Interviewer: The target is bacterioferritin-associated ferredoxin from Chitinivorax: MSVLIIDRCVCRQRTFAELLQVALEWDGDVDCVMLLTGAGLQCGRCRPWLRQALQQRVPEIVVDLAGQRDATVLVAHFSNPSSTP

The starting binder is an antibody Fv: VH: QVQLVQSGAEVKKPGASVKVSCKASGYTFTDYFIHWVRQAPGQGLEWMGTIFPKNGKTNYAQKFQGRVSMTRDTSTSTVYMELSSLRYEDTAVYYCARFAPWGIPEEDEDSDDNRDYWGQGTLVTVSS VL: QSVLTQPASVSGSPGQSITISCTGTSSEFRYDNSVSWYQQHPGKAPKLMIYEVSKRPSGVSSRFSGSKSGNTASLTISGLQAEDEADYYCFSLDSKIRYVFGGGTKLTVL

Predicted structure:
Amino acid sequence: MSVLIIDRCVCRQRTFAELLQVALEWDGDVDCVMLLTGAGLQCGRCRPWLRQALQQRVPEIVVDLAGQRDATVLVAHFSNPSSTP
Amino acid sequence: QVQLVQSGAEVKKPGASVKVSCKASGYTFTDYFIHWVRQAPGQGLEWMGTIFPKNGKTNYAQKFQGRVSMTRDTSTSTVYMELSSLRYEDTAVYYCARFAPWGIPEEDEDSDDNRDYWGQGTLVTVSS
Amino acid sequence: QSVLTQPASVSGSPGQSITISCTGTSSEFRYDNSVSWYQQHPGKAPKLMIYEVSKRPSGVSSRFSGSKSGNTASLTISGLQAEDEADYYCFSLDSKIRYVFGGGTKLTVL
């Protein structure tokens, strides 16, 4: 798999789409959004992608796995197949 | 040491307005939300609204929409809550507070970021 | 305005354990790890006892514990002591980033 779509903070079950709405309502940066919603404050794995999504005002980030040294960990964390029996 | 110090008690007539101040010290004022919570005599806690001092944005409880205004002055590290068109049922103690609903795992549990801070409360009495 | 549902009062004897429930709608618990519990003695500001459902701030006795299942959160006080006699409020963050308190529970230690 060469790309991964990241659209949420999995540890808090917050989608980037809803977090964008919070950022717009509060005219807030990623730190503001994290303080309001808890996104990125449990495990922290989504923080770089959330920051990018808020800066770019997009509901998802396409991650090129070829450029990631932790690709297997990213896929396991953000993919849904491992979360069901 | 984080401190929130509120203005003194007030007596107002129905129909008037009241403005309560809350001066913050001991932390970076613009980095944290400030909330206003009131408590009528013998009653429970009631959240009124939130202000983010960095940009002055607010979110009010629907019950107070149109009657409450929260502002801040970053030069004095002070937030204000103004409640207009006062009624007898607005008699209450009004608190400002800095909530910590989300723990930050990277921080020490004793960290300032993982604690609530409350003002001493301001009694507002509405009577004719 | 929304109010989380708590029993009006609970009582227990010294040394016993008691549990205070806090029930809300799915909307009131949209941010389900946002549950906090406050203790308030007469004439004083509330004191945070539990945050994030089950975490204790430094300086809060391990006799206080919290849990949540579905739309019901619980505060448990073990080894009940006279100074635990107070009002207790639950608190959560709802779907519109608004803060909701419970109606409060008066704990009496007999």

Where do they meet?

Designer: Antibody residues are marked heavy or light and numbered sequentially along each chain. Heavy F33 and heavy W102 cover a largely hydrophobic patch including target W26, C32, L35, L36 and L41. Around it, the antibody forms salt bridges with target E18, D29, R12 and R47. Every structure and binding verdict here comes from prediction rather than measurement.

Interviewer: Each round is compared with the incumbent, the best design so far. Is heavy K54R an upgrade over the start?

Designer: Yes, it's a predicted upgrade, and becomes the incumbent. The lysine, in CDR-H2, pairs only with target D29. Arginine rests against D29 and bridges to D31 too, though heavy T50 slips away from target W26. Its broad guanidinium group probably helps it engage both carboxylates.

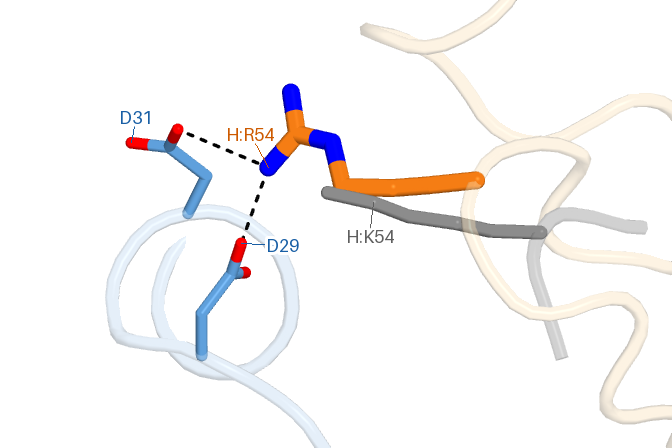
Heavy K54R beside target D29 and D31, with the old side chain gray, the new one orange and target residues blue. Throughout, dashed lines are the polar contacts of just the one model drawn; some don't hold up in repeat predictions, and the text doesn't count them.

Interviewer: With heavy R54H and heavy P105E, does the antibody hold on as well as before?

Designer: No, its predicted hold is far weaker, so the incumbent stays. Histidine, shorter and mostly neutral, loses both aspartate bridges. In CDR-H3, proline lies against target L41, while glutamate only grazes L41 and Q42. Either loss could matter.

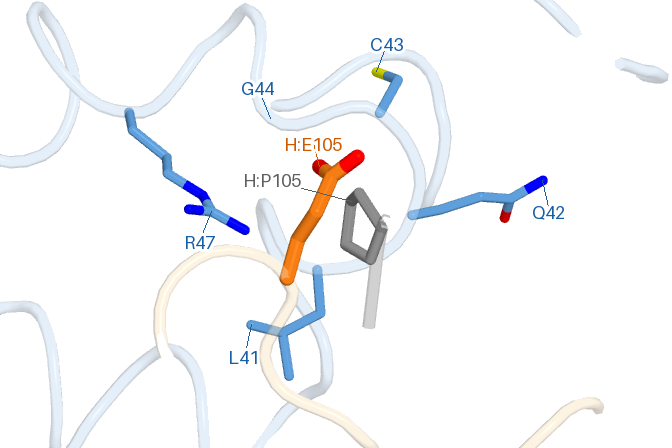
Heavy P105E near target L41, Q42 and R47.

Interviewer: Would heavy F52Y disrupt binding?

Designer: No, predicted binding looks undisturbed, and the incumbent stands. The ring still sits on target C32, and the added hydroxyl hydrogen-bonds to D29. That bond may only repay the cost of taking polar groups out of water.

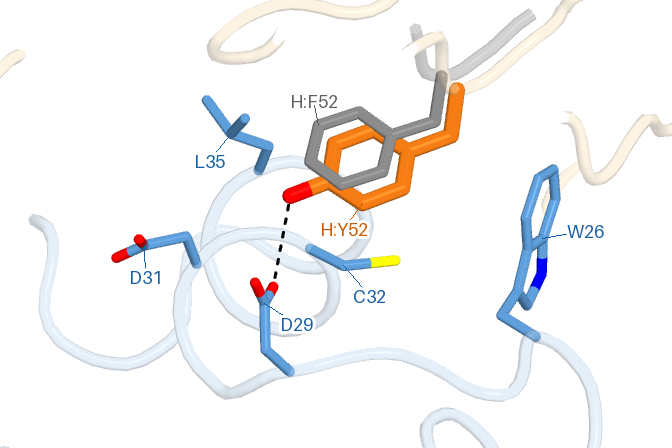
Heavy F52Y among target W26, D29 and C32.

Interviewer: Do heavy R54K and light Y99F improve recognition?

Designer: No, predicted recognition worsens, and neither is kept. Lysine bridges to target D29 but lets go of D31. Light 99 makes no steady contact with either ring, so the lost bridge is the likelier cause, although the replacements aren't separated here.

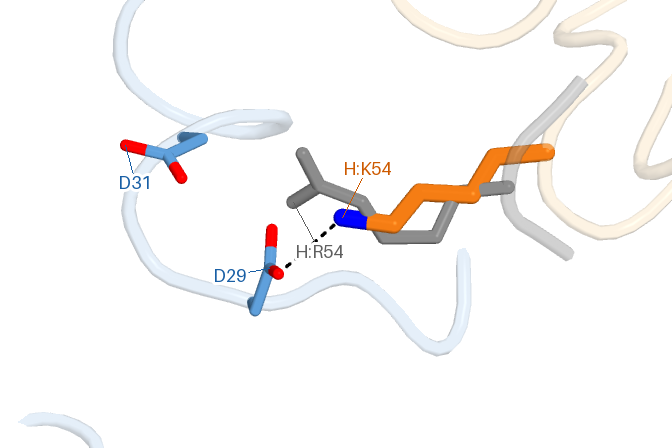
Heavy R54K beside target D29 and D31.

Interviewer: Is the combination of heavy T50Y, R54K and K57M an upgrade?

Designer: No, it's a predicted downgrade, and is dropped. Tyrosine reaches target L36, methionine adds C32 to the existing W26 contact, and lysine keeps both aspartate bridges this time. However, heavy N55 loses its hydrogen bonds to the backbone of target W26 and D27, and heavy F33 comes off W26. The new packing may come at its neighbours' expense.

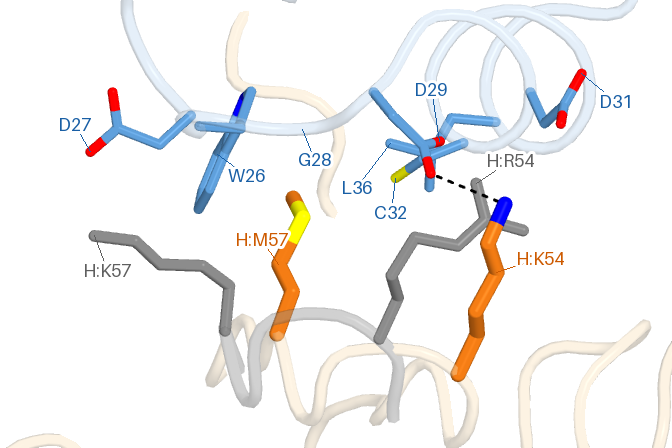
Heavy K57M and R54K near target W26, D29, D31 and C32.

Interviewer: Does a variant with heavy F52Y and light S95R still hold on as well?

Designer: Yes, and even better in the prediction, so both enter the incumbent. Tyrosine keeps the ring contact with target C32 and adds hydrogen bonds to D29 and the C32 backbone. Light Y31 also gains one to target E18. Light 95 has no steady contact before or after, yet the tyrosine alone makes no difference, so the arginine seems to help indirectly or in combination.

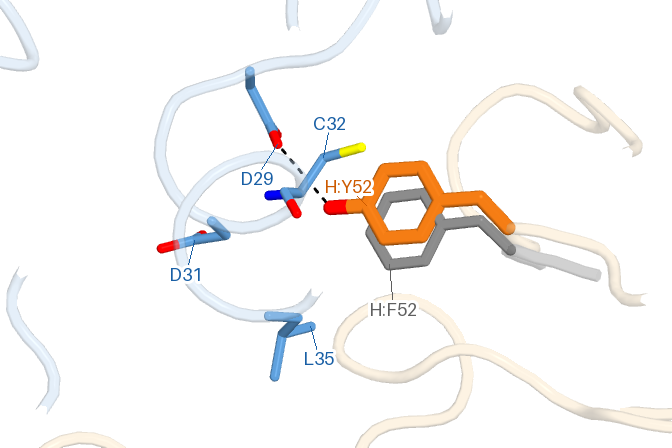
Heavy F52Y among target D29, C32 and L35.

Interviewer: Would heavy Y32E, light N33D and light K96N disrupt binding?

Designer: No, they enhance predicted binding, and all three carry forward. At light 33, asparagine only brushes target R12 and R14, whereas aspartate forms salt bridges with both. Heavy 32 gives up most of its contact with target L35, and light 96 stays unengaged. Elsewhere, heavy W102 settles against target L35, heavy E107 bonds to the backbone of target G44, and heavy D108 pairs with target R47. An acid beside two arginines is an appealing explanation, but the credit belongs to the set.

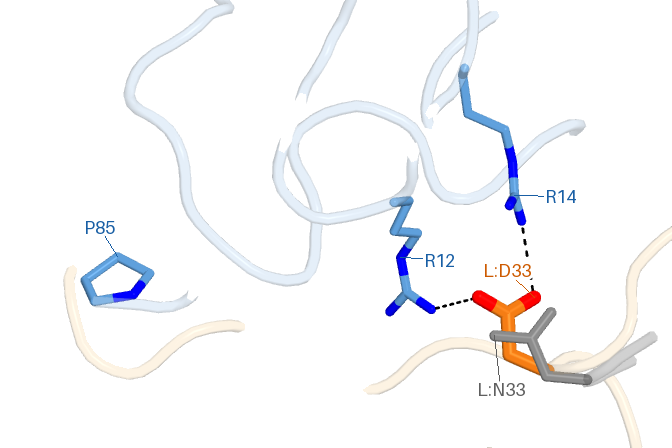
Light N33D beside target R12 and R14.

Interviewer: Do heavy R54H and G103M confer improved recognition?

Designer: No, modelled recognition worsens, and the incumbent stays. Histidine again loses target D29 and D31, while methionine, like the glycine before it, hardly reaches L41. The contacts with target G44 and R47 also go. The missing positive charge is a plausible contributor.

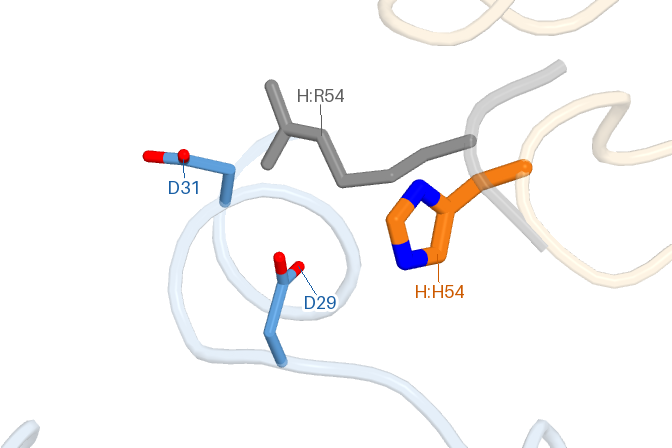
Heavy R54H beside target D29 and D31.

Interviewer: Are heavy E107V, light R30E and light Y31F an upgrade?

Designer: No, they're a computed downgrade, and are set aside. Each removes a polar interaction. Valine cannot make glutamate's hydrogen bond to target G44. The charge reversal at light 30 ends a salt bridge with target E18. Phenylalanine still lies against target R14 and T37 but lacks the hydroxyl that bonds to E18. This round can't rank those losses.

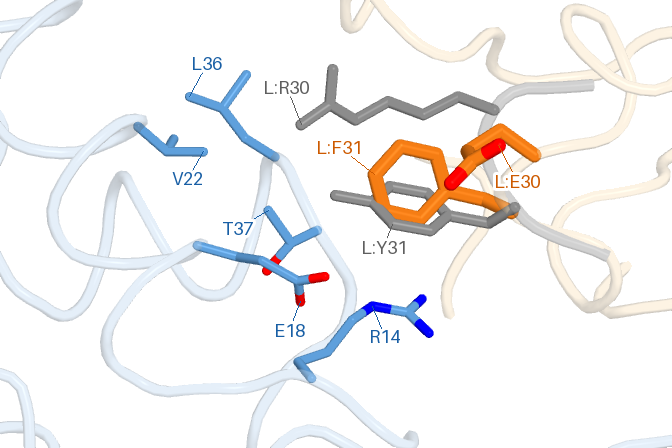
Light Y31F and R30E near target R14, E18 and T37.

Interviewer: With heavy K57Y and P105W, is the hold as good as before?

Designer: No, it's predicted to hold less well, so neither stays. Tyrosine keeps lysine's contact with target W26 and adds hydrogen bonds to the E25 and W26 backbone. Where proline meets only target L41, tryptophan spreads over Q42, C43, G44 and R47. But heavy Y52 loses both hydrogen bonds, and heavy F33 leaves target W26. The larger rings may unsettle interactions worth more than those they add.

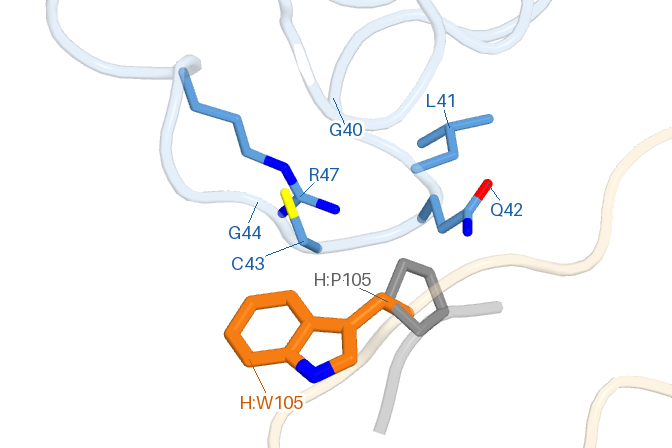
Heavy P105W alongside target L41, Q42, C43, G44 and R47.

Interviewer: Would heavy F33Y, heavy D108Q and light R30K disrupt binding?

Designer: Yes, predicted binding is badly disrupted, and the incumbent remains. Tyrosine trades packing against target C32 for a bond to its backbone. Neutral glutamine loses the bridge to target R47, and lysine scarcely reaches E18, arginine's former partner. Heavy R54 also loses target D31. Weakened charge pairing at several sites may add up, and a hydroxyl may be unwelcome in the hydrophobic patch.

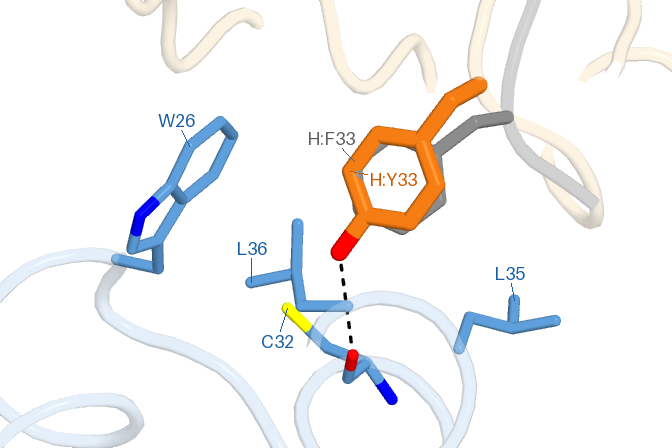
Heavy F33Y among target W26, C32, L35 and L36.

Interviewer: Does recognition improve with heavy W102Q, heavy D108W and light L93W?

Designer: No, it worsens sharply in the prediction, and all are discarded. Heavy W102 spans target R12, L35, T37, G38 and L41. Glutamine finds hydrogen bonds there but no longer packs against L35 or L41. Tryptophan at heavy 108 forfeits the bridge to target R47, while the one at light 93 gains contact with target T37. Losing both a broad aromatic surface and a charge pair probably outweighs that gain.

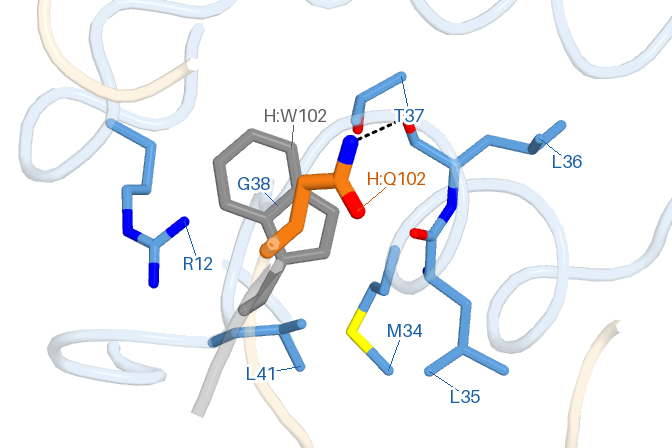
Heavy W102Q among target R12, L35, L36, T37, G38 and L41.

Interviewer: Is light Y31Q alone an upgrade?

Designer: No, it's a predicted downgrade, so tyrosine stays. It lies against target R14, E18 and T37 and hydrogen-bonds to E18. Glutamine abandons all of that and merely skims target T84. Light R95 gains contacts with target Q13 and R14, but that brings like charges together. As a lone replacement, this shows the tyrosine matters, probably by combining a flat ring with a hydroxyl.

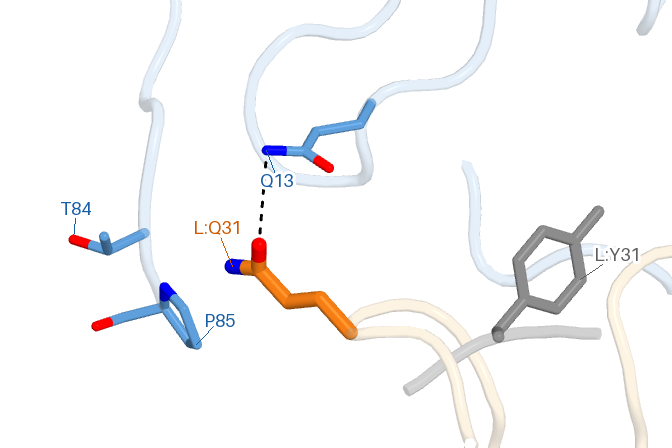
Light Y31Q, with the old binder laid onto the new pose, near target Q13, T84 and P85.

Interviewer: Does the antibody hold on as well with heavy E107W, light Y31Q and light Y99V?

Designer: No, its computed hold is much weaker, and the incumbent is unchanged. Tryptophan loses the bond to target G44 and only brushes R47. Glutamine again gives up tyrosine's contacts, and valine loses a faint touch on target L35 and L36. The whole antibody shifts, perhaps because both chains lose footholds at once.

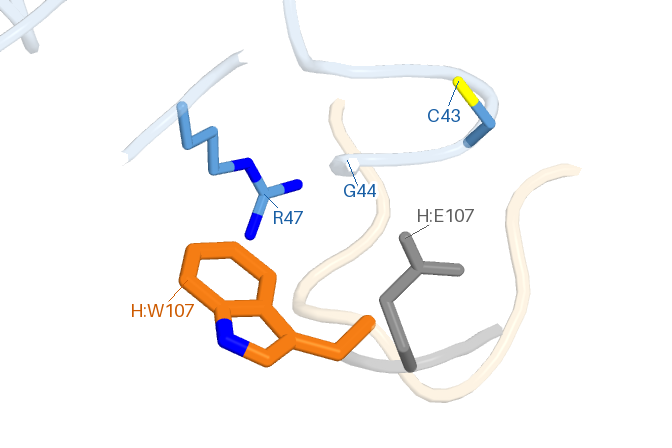
Heavy E107W near target C43, G44 and R47.

Interviewer: Would heavy R54K by itself disrupt the incumbent's binding?

Designer: No, predicted binding looks about the same, and the incumbent keeps arginine. Here lysine bridges to both target D29 and D31, just as arginine does. That suggests reaching both acids matters more than which basic residue does it.

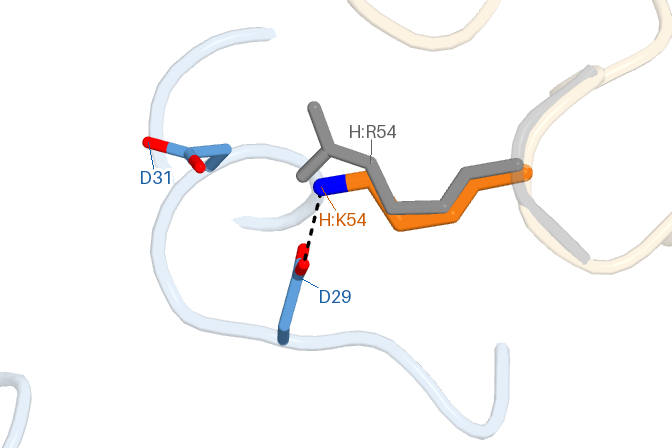
Heavy R54K beside target D29 and D31.

Interviewer: Which design comes out best overall?

Designer: The one carrying heavy Y32E, F52Y and K54R with light N33D, S95R and K96N. Its predicted binding is far better than the start's, and its interface is modelled with confidence.

Its sequence is: VH: QVQLVQSGAEVKKPGASVKVSCKASGYTFTDEFIHWVRQAPGQGLEWMGTIYPRNGKTNYAQKFQGRVSMTRDTSTSTVYMELSSLRYEDTAVYYCARFAPWGIPEEDEDSDDNRDYWGQGTLVTVSS VL: QSVLTQPASVSGSPGQSITISCTGTSSEFRYDDSVSWYQQHPGKAPKLMIYEVSKRPSGVSSRFSGSKSGNTASLTISGLQAEDEADYYCFSLDRNIRYVFGGGTKLTVL

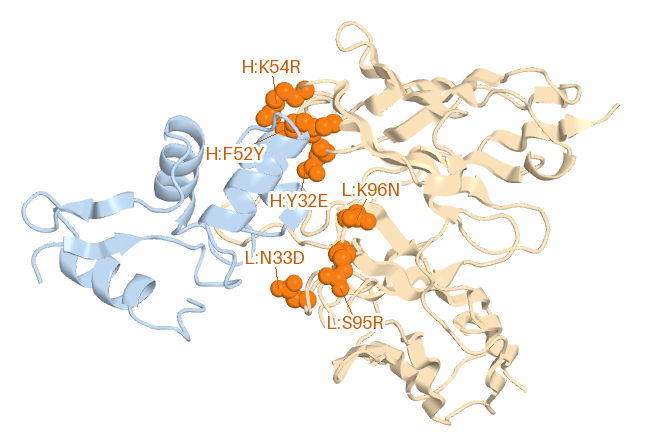
The final complex, with the target pale blue, the binder pale orange and side chains that differ from the start as orange spheres.

Interviewer: So what does this target want from a binder?

Designer: The predictions favor aromatic packing surrounded by matched charges. Phenylalanine at heavy 33 and tryptophan at heavy 102 cover the hydrophobic patch. Tyrosines at heavy 52 and light 31 combine packing with hydrogen bonds to target D29 and E18 respectively, while heavy N55 and E107 bond to the target's backbone.

For charge, they favor a long basic side chain at heavy 54 for target D29 and D31, with arginine reaching both more consistently. They also favor arginine at light 30 for target E18, an acid at light 33 for target R12 and R14, and another at heavy 108 for target R47. Much of this rests on grouped replacements, so individual contributions are uncertain.

They disfavor variants that break those charge pairs, swap the rings at heavy 102 or light 31 for glutamine, or add bulk at the cost of existing hydrogen bonds.